# Designing a minibinder against an archaeal phosphoglycerate mutase

The binder covers a patch of the target where the edge of a β-strand near the C-terminus runs beside two helices, with a hydrophobic surface between them and charged side chains around the rim. The target is an archaeal 2,3-diphosphoglycerate-dependent phosphoglycerate mutase, and the binder has 86 residues. All the complexes here are computer models, so both structures and binding outcomes are predictions, not measurements.

Target sequence: MELAIYLFRHGHVTDKNIFCGWLDLPLSKKGIKEAQTLAKKLSKEKIDVGFCSDQIRGKQCLAEVLKYHKNAKVIVDVRICERNYGELTGHKKEEFKSKFPKEYEEIHRGYNANIPSGENFSDVSKRVFSFMNDLFEFMQKEKCNVAISAHTNSLRLIQEYMENLSKEEATKLEHKPENYKKYVINFE

Starting binder: EEEEEEFDFDEDSEEELDRFAERLAELAKKRGINKEKALAFLRELFAKGLRITKMIIHDKNRIEILLSDGGTLYIHPKGLVISADN

Modelled complex:
């Protein structure tokens, strides 16, 4: 039995390049256009269920995609929300990188970095992998093709799960908002 | 320790299919993939016009199988997974 996952991230919320995290910002005009471009690419695919986090930018991106999949169901799951940046939330990444380049590298590449009041990749992986285990069971039971509207870091960890990436490889992944990753799964 | 094996399926050579199916079954036996399942999967791939170009063995848990269209096949606990960027 062959089923598909379509994995993508939301478009831009701002041009300032901040630690967005759990700050619930909507998509910008640019972000909406990016989601519309993505939606056209996915318009001929089969999507039965769309998953997004509780964050509005992920919901908006999925809504654009599902305009071409009007019978698709939407499921909100908080386990795929963006990394919580804690006390870094709202700060500009380039300013932080300039002032604290070693700390910035540890946050971006260190799987077990300490982020006050926030999450490191290890923390995010626990909730994202839990979601992915449930998703595989759900897909197999419901025999459905799914879309996942994720965020930068939750998407990295979904790819780690799907591709058995090393921790170093997963933290280095980059994704364009107008692109998607397709996984075709042959279930037993 | 990383290993690489390159494959060139000039045609739908039964010997190359058999060799690869046996190798895939060896590497994926914990996932319940025997030679018969590997052959069936390979024939399905070939029917879609896909060919295997390279196998990269990173470790016992991570094997990447490169496809002619730029996609990658992974051996996952829940089944065989083909990925593609779009």
């Amino acid at each position: 039995m062959e089923l598909a996952i379509y994995l993508f991230r939301h478009g831009h919320v701002t041009d300032k390049n901040i630690f967005c995290g759990w700050l619930d910002l909507p998509l910008s005009k640019k972000g909406i256009k990016e989601a519309q471009t993505l939606a056209k690419k996915l318009s001929k695919e089969k999507i039965d269920v769309g998953f997004c986090s509780d964050q509005i930018r992920g919901k908006q991106c999925l809504a654009e995609v599902l305009k071409y999949h009007k019978n698709a169901k939407v499921i909100v799951d908080v386990r795929i929300c963006e990394r919580n940046y804690g006390e870094l939330t709202g700060h500009k990444k380039e300013e932080f990188k300039s002032k604290f380049p070693k700390e910035y590298e540890e946050i971006h590449r260190g799987y077990n970095a300490n982020i006050p009041s926030g999450e490191n990749f290890s923390d995010v992986s626990k909730r994202v992998f839990s979601f992915m285990n449930d998703l595989f069971e759900f897909m197999q039971k419901e025999k459905c093709n799914v879309a996942i509207s994720a965020h930068t870091n939750s998407l990295r960890l979904i790819q780690e799960y799907m591709e058995n990436l090393s921790k170093e490889e997963a933290t280095k992944l980059e994704h364009k908002p107008e692109n998607y990753k397709k996984y075709v799964i042959n279930f037993e | 320790e990383e290993e690489e094996e390159e494959f060139d399926f000039d045609e739908d050579s039964e010997e190359e299919l058999d060799r690869f199916a046996e190798r895939l079954a060896e590497l994926a036996k914990k996932r319940g993939i025997n030679k018969e399942k590997a052959l069936a999967f390979l024939r399905e791939l070939f029917a879609k016009g896909l060919r295997i170009t390279k196998m990269i063995i990173h470790d016992k848990n991570r094997i990447e199988i490169l496809l002619s269209d730029g996609g990658t096949l992974y051996i996952h606990p829940k089944g065989l997974v083909i990925s593609a960027d779009n």

At the start, the binder's fifth strand pairs with the target's edge strand, with backbone hydrogen bonds from L80, I82, A84 and N86 to target N186, V184, K182 and Y180, respectively. Binder V81 rests against target M162, Y183 and I185, while binder H76 and K78 lie against target F136. The binder's second helix brings K37 to target E188 and K48 to target E2.

Each variant is made from, and compared with, the best design so far, called the parent.

## G79A and A84G

If the binder carried G79A and A84G, would it bind more strongly? No, predicted binding stays about the same.

Both positions lie in the binder's fifth strand. G79 only grazes target N186, whereas alanine reaches target F187. Glycine at 84 loses the backbone hydrogen bond to target K182, and binder N86 loses its bond to target Y180, although binder S83 gains one to target K181. Added contact at one end may offset looser pairing at the other. Neither substitution is kept.

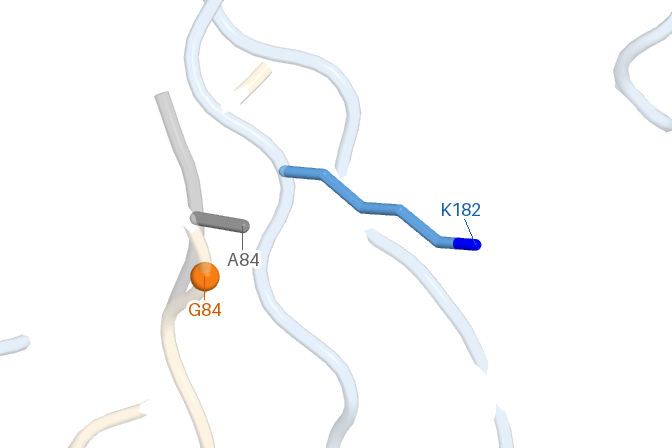
A84G beside target K182, with the old side chain in gray, the new in orange and target residues in blue. In every panel, a dashed line is a polar contact in that particular model; the text goes by what most predictions agree on, which may be fewer bonds.

## K37R and A40R

If K37R and A40R were made, would binding suffer? No, it is predicted to improve.

In the binder's second helix, K37 forms a salt bridge with target E188. R37 instead lies along E188 and hydrogen-bonds to the backbone of target N186. R40 now bridges to E188, where alanine had no steady contact, and binder F41 settles against N186. Arginine's reach and multiple hydrogen-bond donors plausibly suit this acidic end of the target, though the credit cannot be divided. This variant becomes the parent.

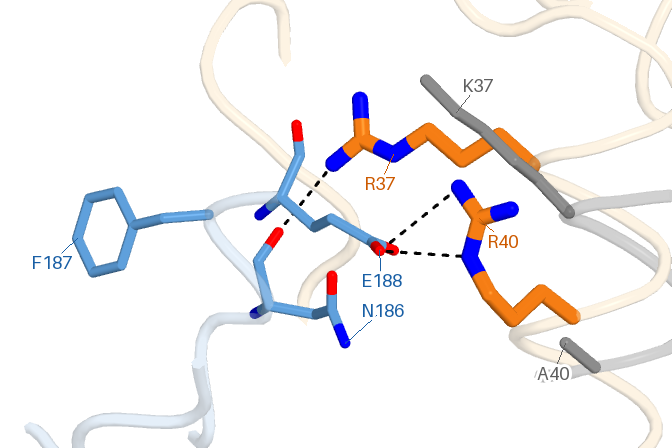
K37R and A40R with target N186, F187 and E188.

## G79Q and I82A

Would G79Q with I82A be a gain or a loss? A large predicted loss, with no reliable model of the complex.

In the parent's pairing strand, G79 sits lightly against target N186 and the backbone of I82 bonds to target V184. Glutamine may crowd a tight spot, or alanine, which favors strands less than isoleucine, may loosen the pairing. Both are discarded.

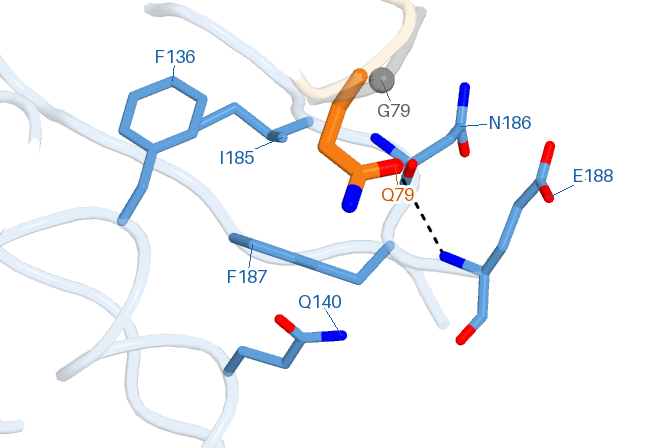
G79Q among target F136, Q140 and I185 through E188.

## D85L

If we make D85L, do we lose affinity? Yes, predicted affinity falls.

Near the end of the binder's fifth strand, D85 forms a salt bridge with target K181. Leucine cannot, and makes a backbone bond to target K182 instead. Binder L80 gains contact with target F136 and I185, but binder R37 and F41 let go of target N186. The missing charge and the weakened helix contacts may both contribute. The parent keeps D85.

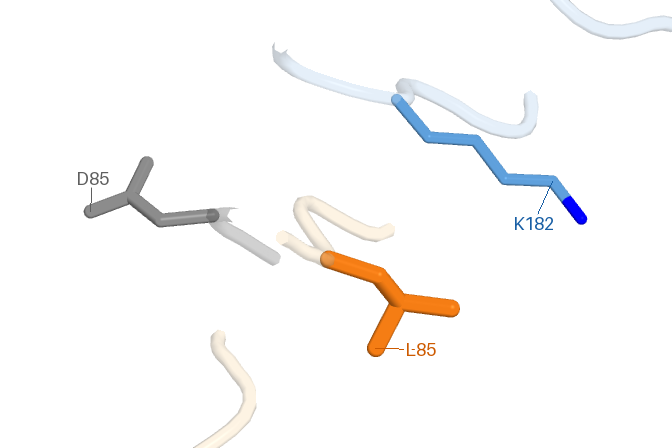
D85L near target K182, with the old binder laid onto the new pose.

## I75T and V81F

What's the verdict on I75T with V81F? Neutral: computed binding is essentially unchanged.

In the binder's fourth strand, threonine loses the backbone hydrogen bond that I75 makes to target N164. F81 gives up valine's contacts with target M162, Y183 and I185 and pairs its backbone with target N186, while binder L80 and I82 lose their pairing. The strand seems to slip, and new hydrogen bonds from binder R37 and E44 to N186 may compensate. The parent stands.

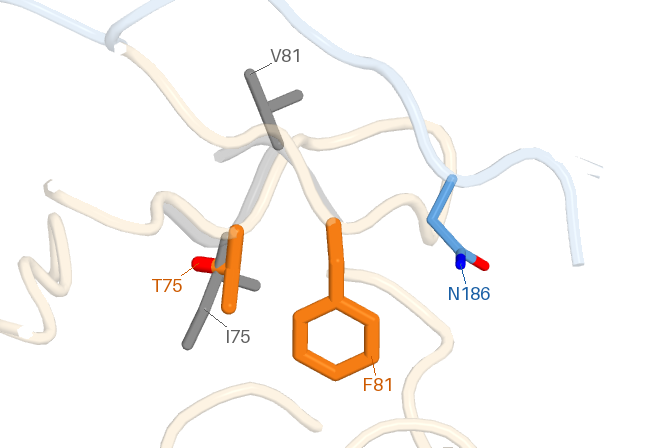
V81F and I75T with target N186, the old binder laid onto the new pose.

## Y74N

Suppose Y74N were present. Would the binder be poorer? No, it is predicted to be about as good as before.

Y74, in the binder's fourth strand, leans against target E163 and hydrogen-bonds to it. Asparagine keeps the contact but loses the bond, suggesting that neither the ring nor this bond contributes much. Y74 stays.

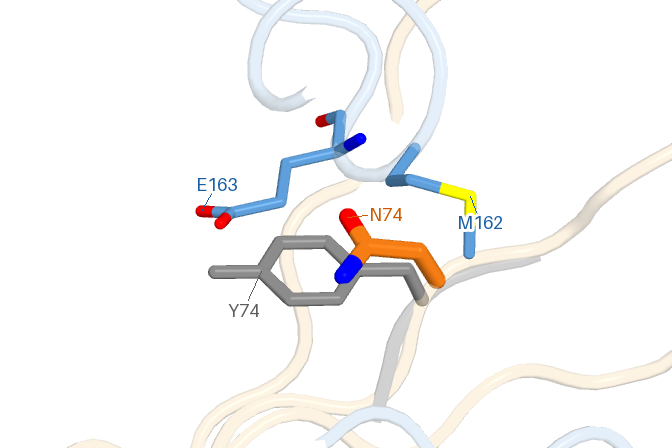
Y74N beside target M162 and E163.

## V81I

If the binder carried V81I, would its binding strengthen? No, the prediction hardly moves.

Isoleucine is slightly larger than valine, yet here it leaves the hydrophobic patch of target M162, Y183 and I185 and takes over the backbone bond to target N186 from binder L80. L80 now meets target F136, I185 and F187, while binder R37 and I75 lose hydrogen bonds. This looks like an even exchange of contacts, and the parent is unchanged.

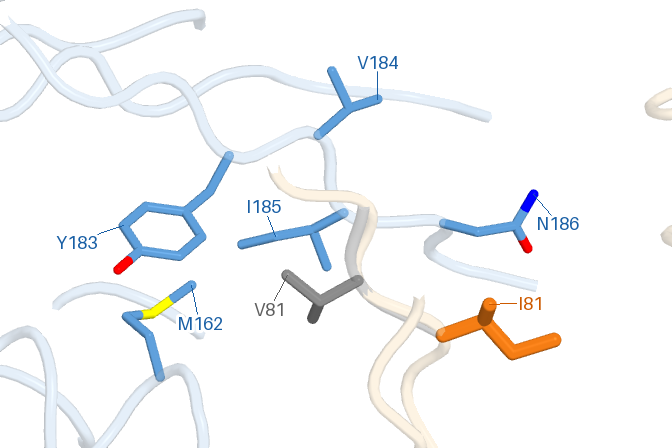
V81I with target M162 and Y183 through N186.

## K48M

If K48M were made, would binding suffer? Yes, predicted binding suffers badly, and the binder can no longer be placed with confidence.

K48, in the binder's second helix, forms a salt bridge with target E2. Methionine has a similar length but no charge. Because binder E44 also sits near E2, the lysine probably both anchors the helix and eases repulsion between the acids. K48 is retained.

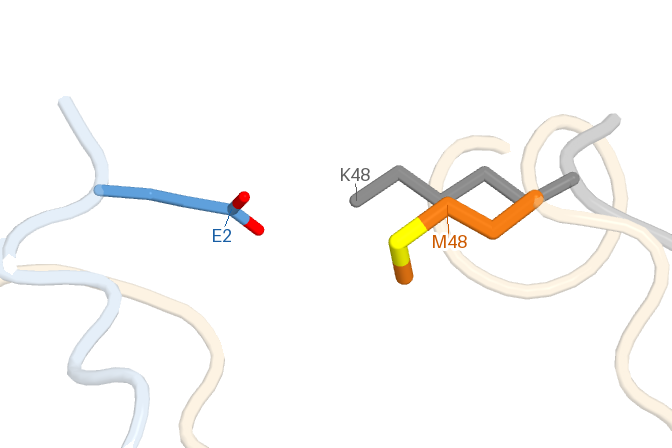
K48M near target E2, with the variant laid onto the earlier design's pose.

## L80F

Would L80F be a gain or a loss? A gain, according to the model.

Both residues pair their backbone with target N186 from the binder's fifth strand. The differences appear nearby: binder R37 and E44 gain hydrogen bonds to N186, and binder K78 reaches target F187. The ring may help indirectly, by settling the binder's helix and strand around N186. L80F joins K37R and A40R in the parent.

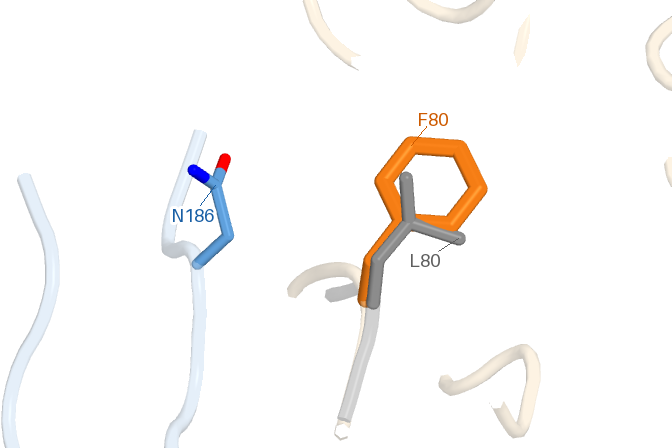
L80F beside target N186.

## Y74P and F80Y

If we make Y74P and F80Y, do we lose affinity? Yes, predicted affinity falls steeply, and no dependable bound arrangement emerges.

In the parent, Y74 bonds to target E163 and F80 pairs with target N186. Since asparagine is tolerated at 74, losing that ring is an unlikely explanation. Proline may disrupt the fourth strand because it lacks a backbone NH, or the added hydroxyl at 80 may fit poorly. Neither is kept.

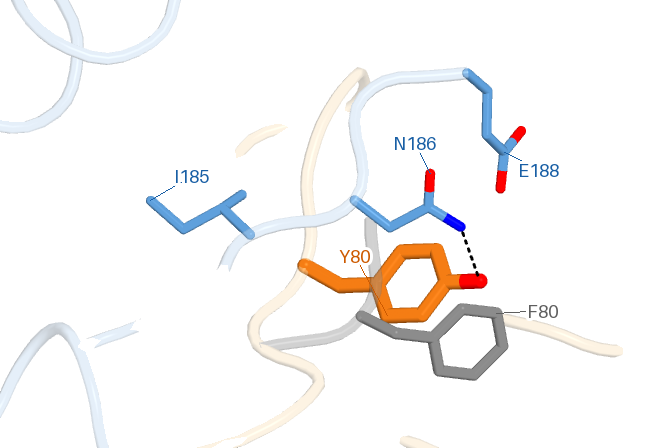
F80Y with target I185, N186 and E188.

## K78A and V81S

What's the verdict on K78A with V81S? Strongly unfavorable in the prediction, which leaves the binder's placement uncertain.

Binder K78, in the loop before the fifth strand, lies against target F136 and F187 and makes a backbone bond to target E188. V81 meets target M162, Y183 and I185. Both replacements strip nonpolar surface from this hydrophobic region, a likely cause, though their shares are unknown. Both are dropped.

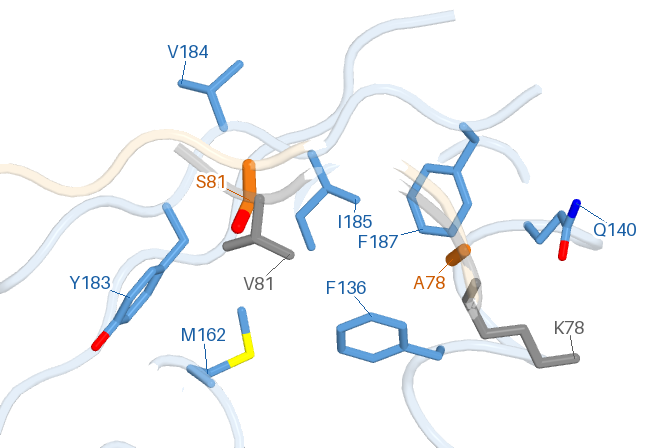
K78A and V81S with target F136, M162, Y183, I185 and F187.

## S83R and D85L

Suppose S83R and D85L were present. Would the binder be poorer? No, it is expected to bind about as well.

The binder shifts on the target. R83 trades serine's contact with target Y183 for a backbone bond to target V184. L85 loses the salt bridge to target K181, but pairs with target K182 and touches V184. Binder F80 gains target F136, while binder R37 and F41 lose target N186. The new placement may offset the cost seen with D85L alone, though the parent also differs. Neither substitution is adopted.

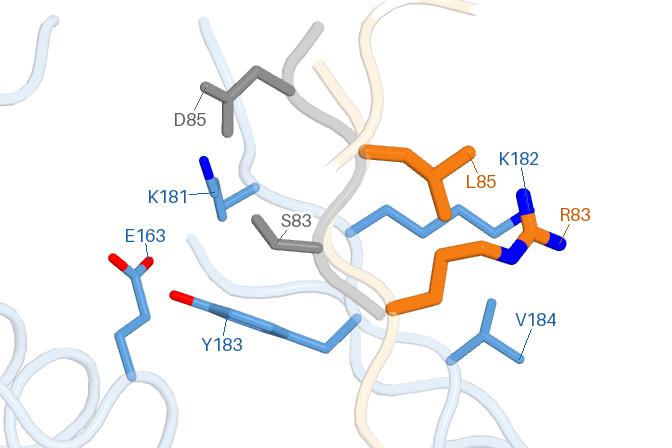
S83R and D85L with target E163 and K181 through V184.

## R40K and I82Y

If the binder carried R40K and I82Y, would it bind more tightly? No, modelled binding remains similar.

On the binder's helix, lysine only brushes target E188, losing arginine's salt bridge. On the strand, Y82 keeps the backbone bond to target V184 and adds side-chain contact with it. The bond to target K182 passes from binder A84 to S83. These changes may cancel, or each may matter little. The parent remains.

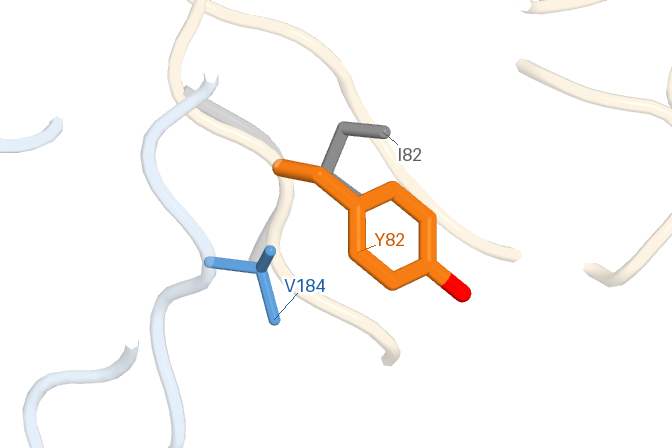
I82Y beside target V184.

## R37M and F80A

If R37M and F80A were made, would binding suffer? Yes, severely in the prediction, which yields no trustworthy complex.

Binder R37 hydrogen-bonds to target N186 and forms a salt bridge with target E188, roles methionine cannot fill. Alanine at 80 could still pair with N186, but lacks the ring that seems to support neighboring contacts. Either loss could be responsible, and both substitutions are rejected.

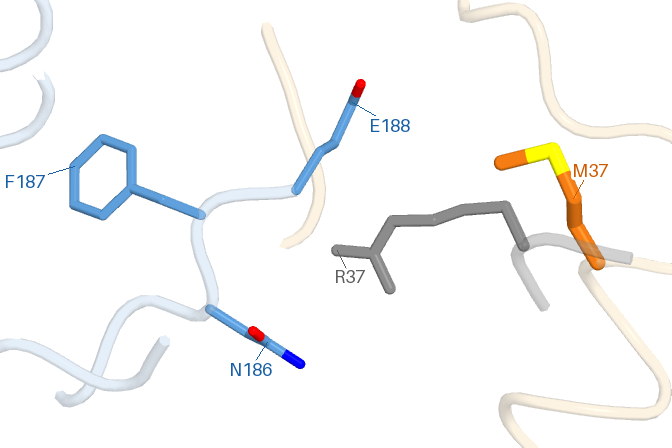
R37M with target N186, F187 and E188.

## A84L

Would A84L be a gain or a loss? Neither, as far as the model shows.

Leucine keeps alanine's backbone bond to target K182 and adds no contact. This strand position appears to work mainly through its backbone, so A84 stays.

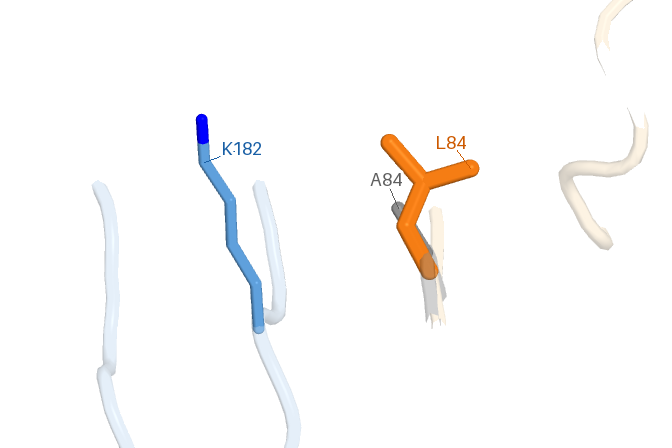
A84L beside target K182.

## F41Y

If we make F41Y, do we lose affinity? Yes, computed affinity drops.

Either ring on the binder's second helix rests against target N186, but with tyrosine the binder shifts. Binder R37 loses its hydrogen bonds to N186, and binder R40 loses its salt bridge to target E188. New contacts from binder F80 to target F136 and I185 apparently do not compensate. The hydroxyl may be hard to accommodate, and F41 is kept.

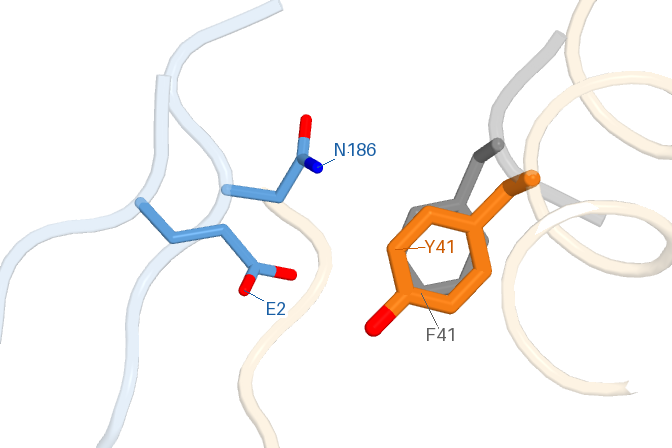
F41Y with target E2 and N186.

## P77K and V81I

What's the verdict on P77K with V81I? Favorable: predicted binding improves.

Binder I81 keeps valine's contacts with target M162, Y183 and I185 and also reaches target F136. Neither proline nor lysine at loop position 77 makes steady contact with the target. V81I alone was neutral in an earlier parent, so the fuller packing may depend on F80 or on a loop freed of proline. Both substitutions enter the parent.

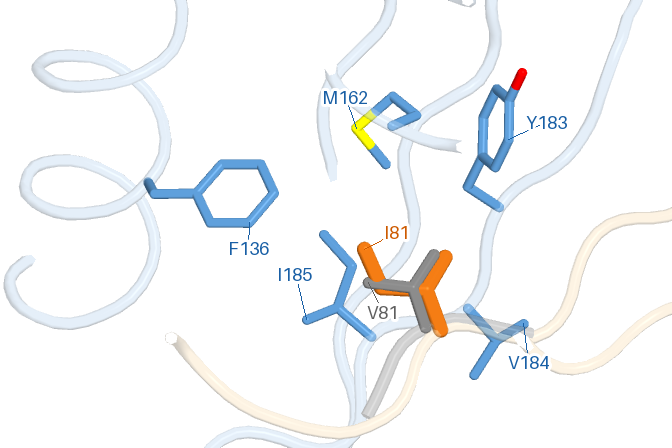
V81I among target F136, M162, Y183, V184 and I185.

## H76R and K78L

Suppose H76R and K78L were present. Would the binder be poorer? Yes, much poorer by prediction.

H76, in the binder's fourth strand, lies against target F136 and Y161. Arginine stays by Y161 and bonds to its backbone, but leaves F136. Leucine at 78 keeps F136 and loses target F187. Binder R37 and R62 also lose hydrogen bonds, to target N186 and E163 respectively. Thinner coverage of the aromatic residues may matter, although these contacts do not clearly explain so large a drop. Neither substitution is kept.

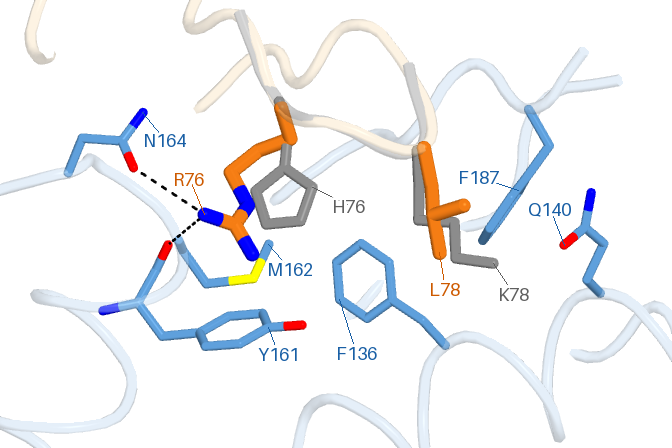
H76R and K78L with target F136, Y161, M162 and F187.

## What this target wants from a binder

The best design carries K37R, A40R, P77K, L80F and V81I. It is predicted to bind far better than the starting design, with a confidently modelled interface.

Final binder: EEEEEEFDFDEDSEEELDRFAERLAELAKKRGINKERALRFLRELFAKGLRITKMIIHDKNRIEILLSDGGTLYIHKKGFIISADN

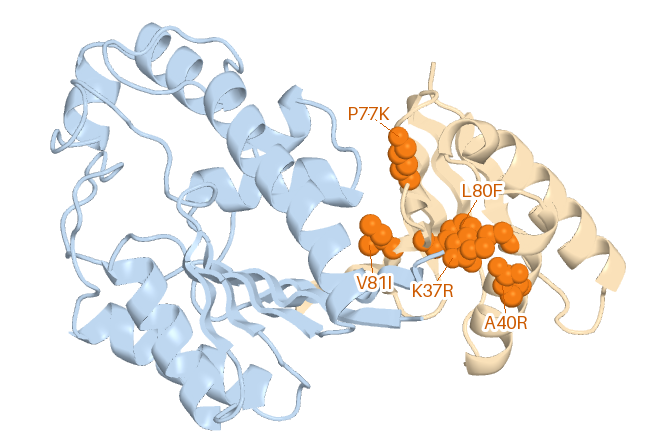
The final complex, with the target in pale blue, the binder in pale orange and side chains that differ from the start as orange spheres.

The predictions favor a binder strand, positions 80 to 86, paired with the target's edge from N186 to Y180. They favor phenylalanine at 80 and a branched hydrophobic residue at 81, filling the patch formed by target F136, M162, Y183 and I185. Binder H76 and K78 extend that coverage to target Y161 and F187.

Around this core, the models favor complementary charges: binder K48 against target E2, R37 against E188 and, less strictly, D85 against K181. Binder R62 bridges to target E169 but is never varied, and R40 has no steady contact in the final model. Binder positions 74, 82 and 84 tolerate some side-chain changes.

The clearest predicted hazards are removing the charge at 48, adding a hydroxyl to F41 and making D85L alone. The paired substitutions also caution against shrinking side chains at 78 and 80 to 82, placing glutamine at 79 or proline at 74, replacing R37, or changing H76 and K78 together, though none of these is tested in isolation.